User: The target is a toxin from Methylococcaceae: MSLPDVALILSPQAEEDFTDILQYTLNTWSEAQTYAYRAILDKALLAIQQYPQIGQVRPELSAAHRLFPAGHHIIVYRVKDNTVYVSRILHERMDITRHI

The starting antibody Fv, numbered sequentially along its heavy (HC) and light (LC) chains, is: VH: EVQLVESGAEVKKPGSSVKVSCKASGGNFKQFTFSWVRQAPGQGLEWMGRIAVIYISARYAQKFQGRVTITADESTSTAYMELSSLRSEDTAVYYCARSVGYVLALQSGYWGQGTTVTVSS VL: QSALTQPASVSGSLGQSVTISCTGTSSKVILLFYQSWYQQHPGKAPNLMIYDTNRSSGVSNRFSGSKSGNTASLTISGLQAEDEADYYCSSNILFWKMVFGGGTKLTVL

Folding the sequences together gives this model.
């Protein structure tokens, strides 16, 4: 089994964010749309793992935090010691400064 | 190359506690999650909980909430599961399991040999 | 009531193919899992065979997993004697929560 060079770890809150997003999508839309949206989120997380610097730094947030879009959500993460730490996965309309 | 070695078999009385250890080698211990899964004689696999080592974040199956504590010690690369208020139905083989390669999902690719815990009076 | 239902047993002859099913009993379970299959021989720890879309390292290409709707399937082609074991499906419904099916005993005739 081949391991990625950079580890990616979801915080407890980011795990709940991901789960809540999928549960909301299932309750609101269809099983097929939930599966498709899961793939969008997975693809974004894998892109960050492959290119940890891909997300845009927001100066008004911590200099260590980066943002990367995934569908209608934004993945909030930081990089330290060859590890991506996903802090949150927030809806694009949320005020990120209040949820970090 | 990846190895999970669990502590030895235990015989316990009802009402007591047991703490099973799981020493991991191969790979960076804190990158992974470790799950505890038990199997009563002749029964299926039952997930008890897991720990995300870097965050020291444990989550438990509802059935075990309040009786199980899962911890990890980075300095010894060892995960622990403690189950309290033991009953006869807690007699089982207790497995530790480590996630595969990266933590996007909790698939358990590496398993310890199992620790038999027998609860009898 | 288990969230994942498997048949208690299946059987097949040497060289044939068998399929083991795993069906979610709740819509919340059906769509939120990274589906996996584990093989367990008597007295041994489980062994991960299939995770998501991948065979685990060292697993024969005789083993394949598929999903459709709320059902996942493990297909074992070219049955061999050593395939006789218990097989468990699992789901990672939440990134932190794992659920196992009740297990299926495969008998090779």
């Amino acid at each position: 089994m081949s391991l990625p060079d950079v580890a990616l770890i979801l915080s407890p809150q980011a795990e709940e964010d991901f789960t809540d997003i999928l549960q909301y999508t299932l309750n609101t839309w269809s099983e097929a749309q939930t599966y498709a949206y899961r793939a969008i989120l997975d693809k974004a997380l894998l892109a960050i793992q492959q290119y940890p610097q891909i997300g845009q730094v927001r100066p008004e947030l911590s200099a260590a935090h980066r943002l990367f879009p995934a569908g209608h959500h934004i993945i909030v993460y930081r990089v330290k010691d060859n590890t991506v730490y996903v802090s949150r996965i927030l809806h694009e309309r949320m005020d990120i400064t209040r949820h970090i | 190359e990846v190895q999970l070695v669990e502590s030895g078999a235990e015989v316990k009385k009802p009402g007591s506690s047991v703490k099973v250890s799981c020493k991991a080698s191969g790979g960076n211990f804190k990158q992974f999650t470790f799950s505890w899964v038990r199997q009563a004689p002749g029964q299926g696999l039952e997930w008890m909980g897991r720990i995300a080592v870097i965050y020291i974040s444990a989550r438990y199956a509802q059935k075990f909430q309040g009786r199980v504590t899962i911890t990890a010690d980075e300095s010894t690369s060892t995960a622990y599961m403690e189950l309290s208020s033991l009953r006869s139905e807690d007699t089982a083989v207790y497995y530790c399991a480590r996630s595969v390669g990266y933590v996007l999902a909790l698939q358990s690719g590496y398993w310890g040999q199992g620790t038999t815990v027998t609860v009898s009076s | 009531q288990s969230a994942l239902t498997q048949p208690a047993s299946v059987s097949g002859s040497l060289g044939q193919s068998v399929t083991i099913s795993c069906t979610g009993t709740s819509s919340k379970v059906i769509l939120l899992f990274y589906q996996s299959w584990y093989q367990q021989h008597p007295g041994k720890a489980p062994n991960l065979m299939i995770y998501d879309t991948n065979r685990s390292s060292g697993v024969s290409n005789r083993f394949s997993g598929s999903k459709s709707g709320n059902t996942a399937s493990l297909t074992i082609s070219g049955l061999q004697a050593e395939d006789e074991a218990d097989y468990y499906c699992s789901s990672n419904i939440l990134f932190w929560k794992m659920v196992f099916g009740g297990g299926t005993k495969l008998t090779v005739l």

Model: All structures and effects of changes described here are computed predictions, not measurements.

User: What does round 1, HC p.Tyr55Val with LC p.Ser57Leu, do?

Model: It is predicted to be deleterious, so the starting design remains the current lead. HC Tyr55 lies along target residues Ile9 to Pro12, whereas LC Ser57 has no stable contact. Valine probably covers less of that stretch, but the variant cannot be placed reliably.

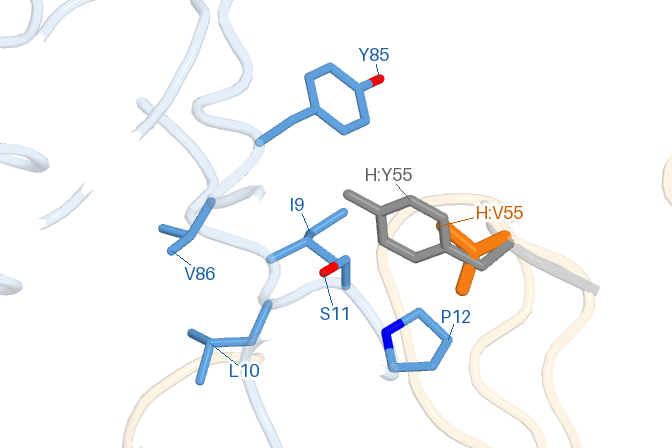
HC p.Tyr55Val overlaid on the earlier pose near target Ile9 to Pro12, with the old side chain gray, the new orange and target residues blue. Each close-up shows one of several predicted models, with close polar atoms joined by dashes; some don't hold up in repeat predictions, and the text doesn't count them.

User: And round 2, HC p.Tyr55Pro with LC p.Leu31Ala?

Model: Computed binding goes down, again with an uncertain pose. Proline removes the aromatic ring and constrains the backbone, while alanine shortens a side chain that meets target Glu31. Either could matter.

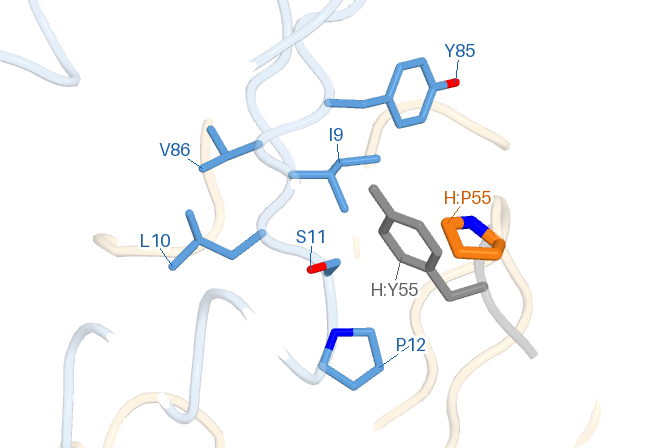
HC p.Tyr55Pro beside target Ile9 to Pro12.

User: Round 3 pairs HC p.Leu104Pro with LC p.Leu94Ile. What happens?

Model: The pair is predicted to be beneficial and becomes the current lead. HC Pro104 gives up a marginal contact with target Leu45, and LC Ile94 rests on target Thr19 as leucine does. These contacts do not explain the gain.

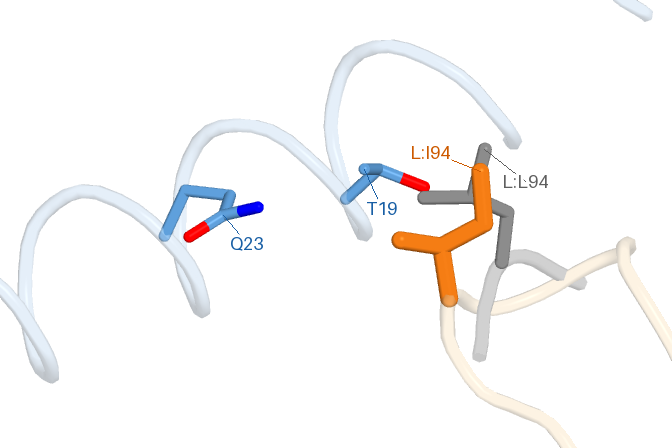
LC p.Leu94Ile near target Thr19 and Gln23.

User: What about round 4, HC p.Ala52Leu with LC p.Ile93Ala?

Model: Computed binding goes up, and both changes carry forward. Unlike alanine, HC Leu52 reaches target Ile9, which HC Gln31 now also meets, although HC Tyr55 loses target Leu10. LC position 93 has no stable contact either way. Burying the hydrophobic Ile9 plausibly helps, but neither change is tested alone.

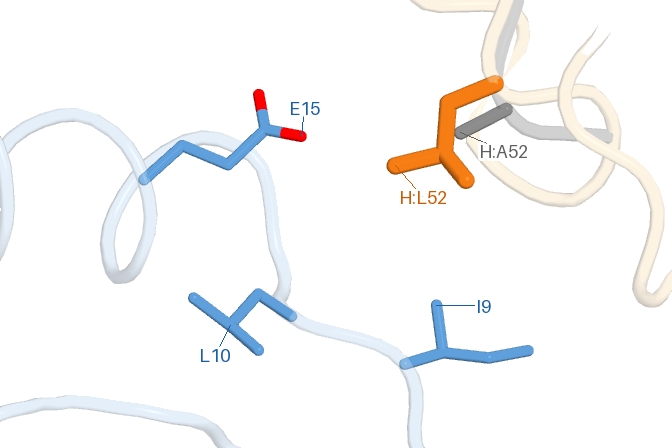
HC p.Ala52Leu with target Ile9, Leu10 and Glu15.

User: Round 5 tries HC p.Tyr102Pro and HC p.Pro104Leu. How does it fare?

Model: It is predicted to be neutral, so the current lead stands. HC Tyr102 hydrogen-bonds to target Asp42 and the Leu8 backbone, and nestles among Leu8, Leu10, Phe18 and Leu45. Proline loses nearly all of this. New hydrophobic contacts may compensate: HC Leu104 meets target Leu45 and Leu46, and HC Val103 meets target Leu8.

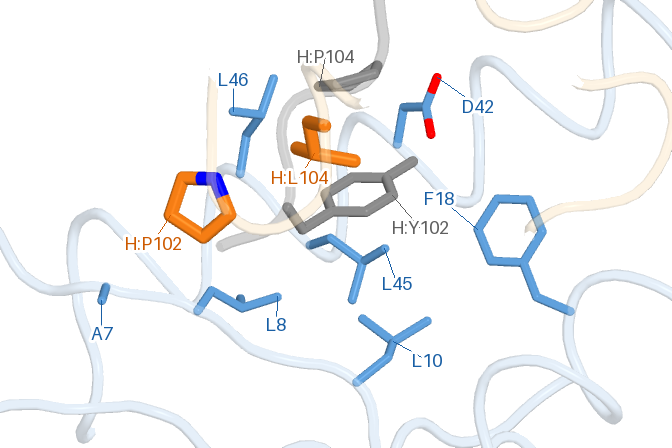
HC p.Tyr102Pro and p.Pro104Leu among target Leu8, Asp42, Leu45 and Leu46.

User: And round 6, HC p.Arg59Ala with LC p.Ile30Leu?

Model: This is predicted to diminish binding. Alanine removes the salt bridges from HC Arg59 to target Glu15 and Glu16. LC position 30 makes no lasting contact in either form, so lost charge pairing is the likelier cause.

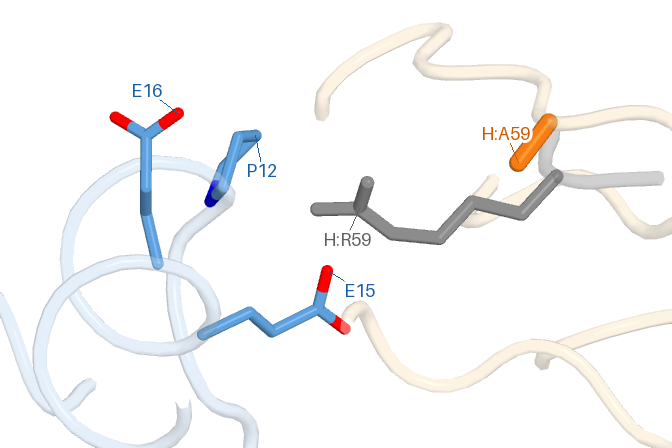
HC p.Arg59Ala near target Pro12, Glu15 and Glu16.

User: What comes of round 7, LC p.Tyr34Glu with LC p.Asn92Glu?

Model: Computed binding stays about level, and neither is kept. LC Tyr34 leans on target Arg38 and hydrogen-bonds to target Asp42; glutamate instead puts a like charge beside Asp42. LC Glu92 turns a faint contact with Arg38 into a salt bridge, possibly offsetting that cost.

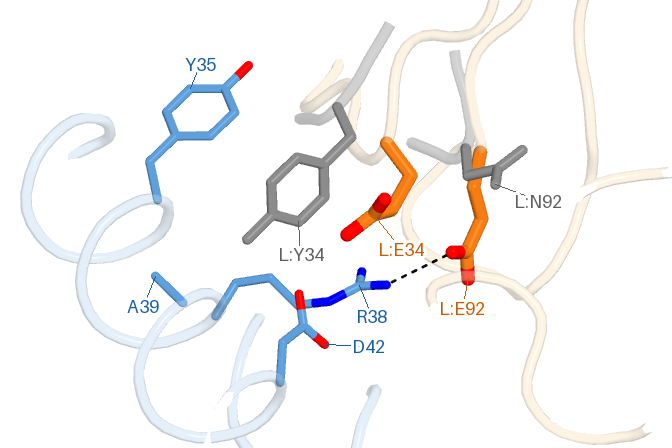
LC p.Tyr34Glu and p.Asn92Glu beside target Arg38 and Asp42.

User: Round 8 combines LC p.Val29Phe and LC p.Phe33Ser. What is the effect?

Model: The predicted effect is deleterious. LC Phe33 sits against target Leu22, Tyr35 and Arg38, contacts that the small, polar serine loses. LC position 29 also loses its light touch on target Leu26, and the antibody shifts.

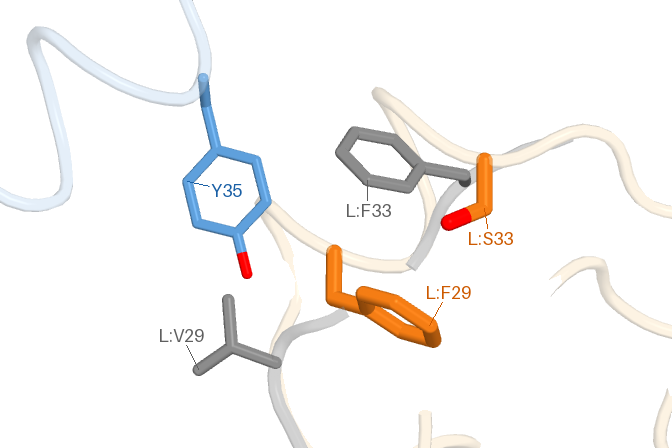
LC p.Phe33Ser and p.Val29Phe near target Tyr35, with the old binder overlaid on the new pose.

User: How about round 9, HC p.Ile54Met with LC p.Tyr34Lys?

Model: The pair is predicted to be neutral and is not retained. HC Met54 keeps target Tyr85 but loses Ile9. LC Lys34 only grazes target Arg38 and Asp42, which suggests the tyrosine's hydrogen bond is dispensable here.

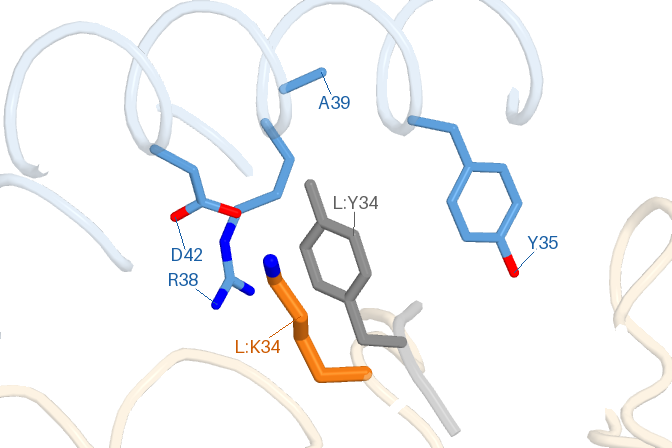
LC p.Tyr34Lys near target Arg38 and Asp42.

User: And round 10, LC p.Val29Met with LC p.Phe33Ser?

Model: Computed binding drops. Neither new residue holds a target contact, and the pose moves again. The serine shared with round 8 points toward loss of the LC Phe33 ring, although LC Val29 is replaced both times too.

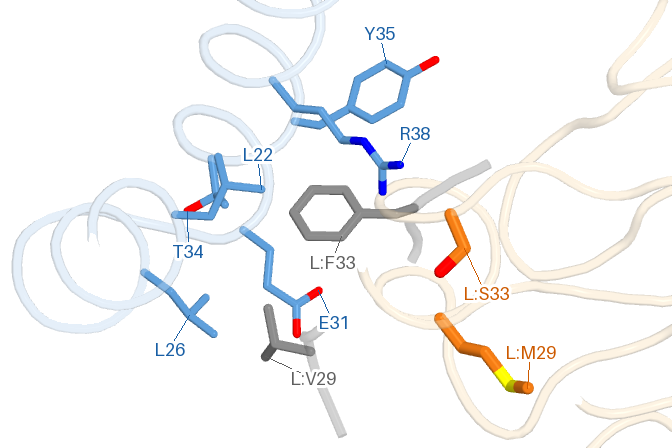
LC p.Phe33Ser and p.Val29Met with target Leu22, Leu26, Tyr35 and Arg38.

User: What does round 11, HC p.Ile54Arg with HC p.Arg59Pro, give?

Model: It is predicted to diminish binding. HC Arg54 still meets target Tyr85 but leaves Ile9 and brings positive charge near target Arg78. HC Pro59 forfeits both salt bridges. Repulsion and lost attraction may both contribute.

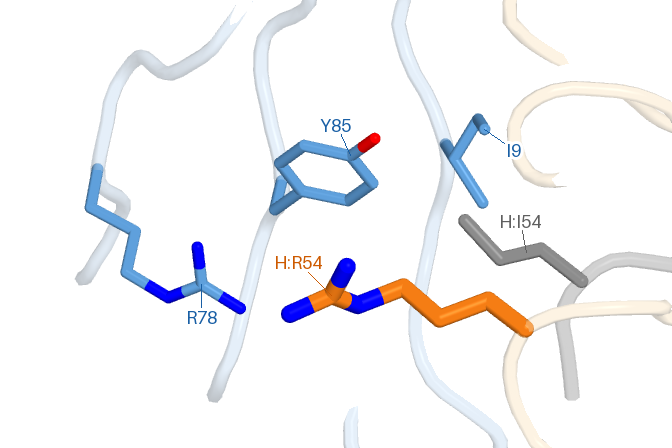
HC p.Ile54Arg among target Ile9, Arg78 and Tyr85.

User: Round 12 introduces LC p.Tyr34Ala and LC p.Asn92Arg. With what result?

Model: Computed binding goes down. Contacts from these positions to target Arg38 and Asp42 disappear. Unlike the glutamate in round 7, LC Arg92 cannot form a salt bridge with Arg38, so the missing tyrosine may go uncompensated.

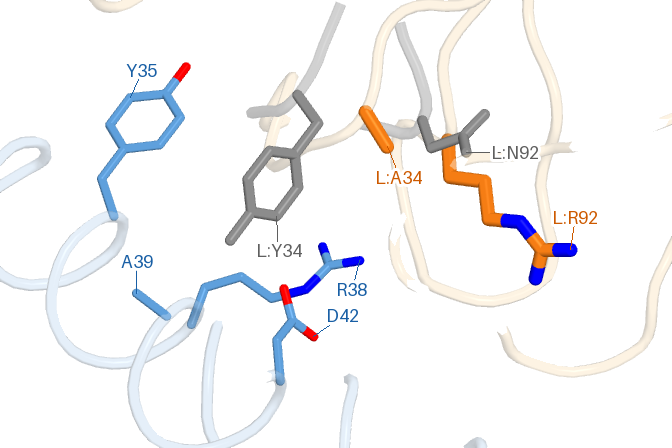
LC p.Tyr34Ala and p.Asn92Arg near target Arg38 and Asp42.

User: What about round 13, HC p.Ile54Thr with LC p.Leu32Gly?

Model: Together they are predicted to boost binding, and this becomes the current lead. HC Thr54 keeps target Ile9 while releasing Tyr85, and LC position 32 only brushes target Tyr35 before and after. Elsewhere, LC Asn70 gains a hydrogen bond to Tyr35 and LC Trp96 meets target Glu15, while LC Phe33 loses target Leu22. The smaller residues may let their neighbours settle differently.

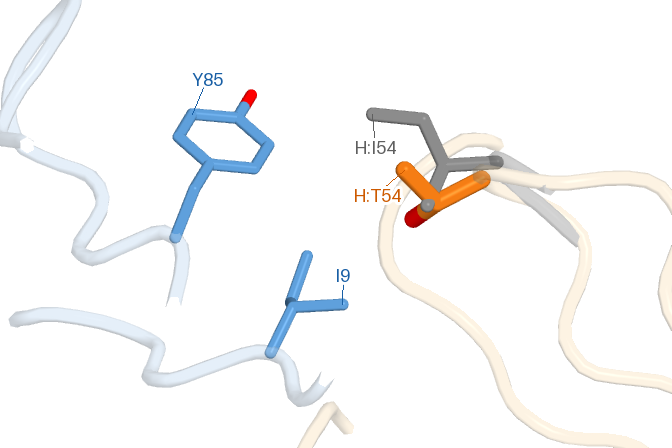
HC p.Ile54Thr beside target Ile9 and Tyr85.

User: And round 14, HC p.Tyr102Ile with LC p.Phe33Ser?

Model: Computed binding falls sharply. HC Ile102 trades the tyrosine's hydrogen bonds and packing for target Leu3 and Pro4, while LC Ser33 loses target Tyr35 and scarcely reaches Arg38. The antibody shifts, and HC Thr54 and Tyr55 leave target Ile9. Disrupting two anchors at once may explain the size of the loss.

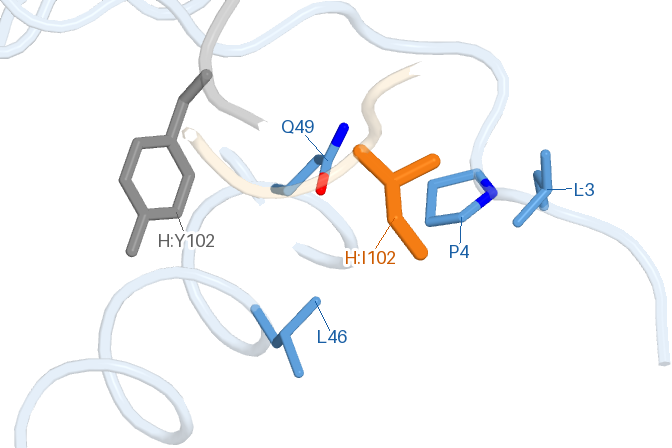
HC p.Tyr102Ile near target Leu3 and Pro4, with the old binder overlaid on the new pose.

User: How does round 15, HC p.Gly101Thr with HC p.Ala105Leu, turn out?

Model: It is predicted to be deleterious. HC Thr101, like glycine, only skims target Leu8, and HC Leu105 gains target Leu46. However, HC Tyr102 loses its hydrogen bonds to target Leu8 and Asp42, suggesting that the added bulk displaces the loop.

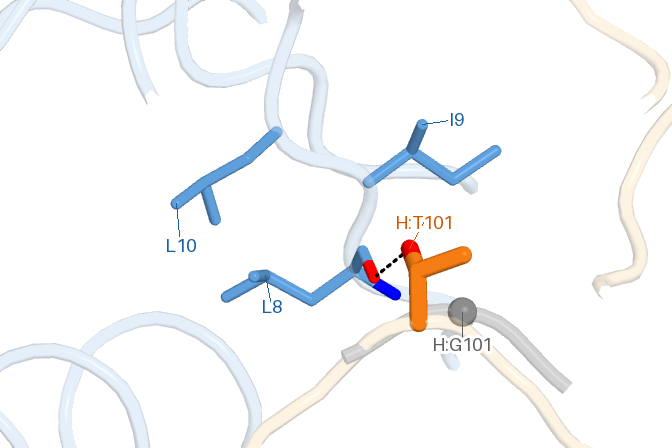
HC p.Gly101Thr beside target Leu8, Ile9 and Leu10.

User: And round 16, HC p.Arg59Val with LC p.Tyr34Phe?

Model: Computed binding declines. HC Val59 loses the salt bridges to target Glu15 and Glu16. LC Phe34 still touches target Asp42 but lacks the hydroxyl for a hydrogen bond, and LC Phe33 comes off target Tyr35 and Arg38. Given rounds 6 and 11, losing the arginine probably contributes.

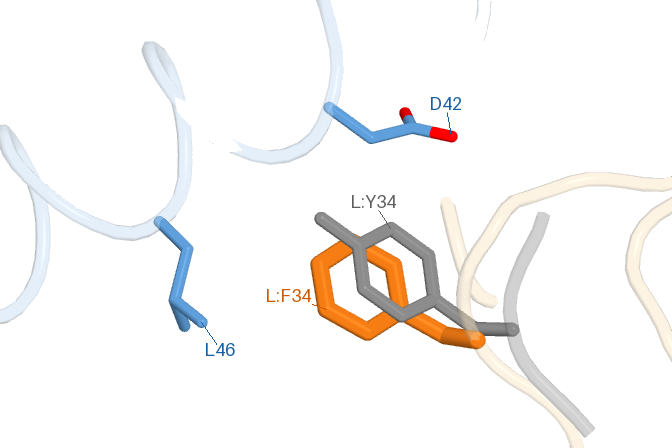
LC p.Tyr34Phe near target Asp42 and Leu46, with the old binder overlaid on the new pose.

User: Which design is best overall?

Model: The round 13 design, whose predicted binding is far better than the start's, with a confidently modelled interface. It carries HC p.Ala52Leu, p.Ile54Thr and p.Leu104Pro, plus LC p.Leu32Gly, p.Ile93Ala and p.Leu94Ile.

Its sequence is: VH: EVQLVESGAEVKKPGSSVKVSCKASGGNFKQFTFSWVRQAPGQGLEWMGRILVTYISARYAQKFQGRVTITADESTSTAYMELSSLRSEDTAVYYCARSVGYVPALQSGYWGQGTTVTVSS VL: QSALTQPASVSGSLGQSVTISCTGTSSKVILGFYQSWYQQHPGKAPNLMIYDTNRSSGVSNRFSGSKSGNTASLTISGLQAEDEADYYCSSNAIFWKMVFGGGTKLTVL

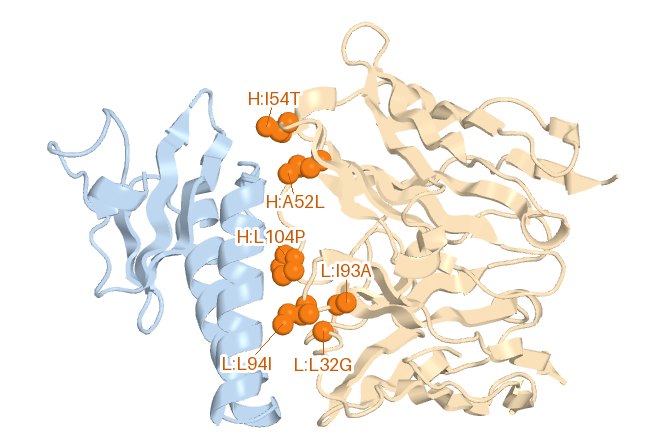
The final complex, with the target pale blue, the binder pale orange and side chains that differ from the start as orange spheres.

User: What does this target want from a binder?

Model: The predictions favor covering the target strand around Ile9 with an aromatic HC Tyr55, a hydrophobic HC Leu52 and a compact HC Thr54, helped by HC Gln31. They also favor positive charge facing the target's acidic helix residues: HC Arg50 pairs with Glu15, and HC Arg59 with both Glu15 and Glu16.

Aromatic side chains suit the target helix bearing Tyr35, Arg38 and Asp42. LC Phe33 covers the first two, while HC Tyr102 links Asp42 to the target's Leu8 backbone. LC Tyr34 also bonds to Asp42, though each of these tyrosines is replaceable in some pairings without a clear predicted cost.

The predictions argue against removing HC Tyr55, HC Arg59 or LC Phe33, placing positive charge near target Arg78, or enlarging HC positions 101 and 105 together. Because every round pairs two changes, these preferences for individual residues remain inferences.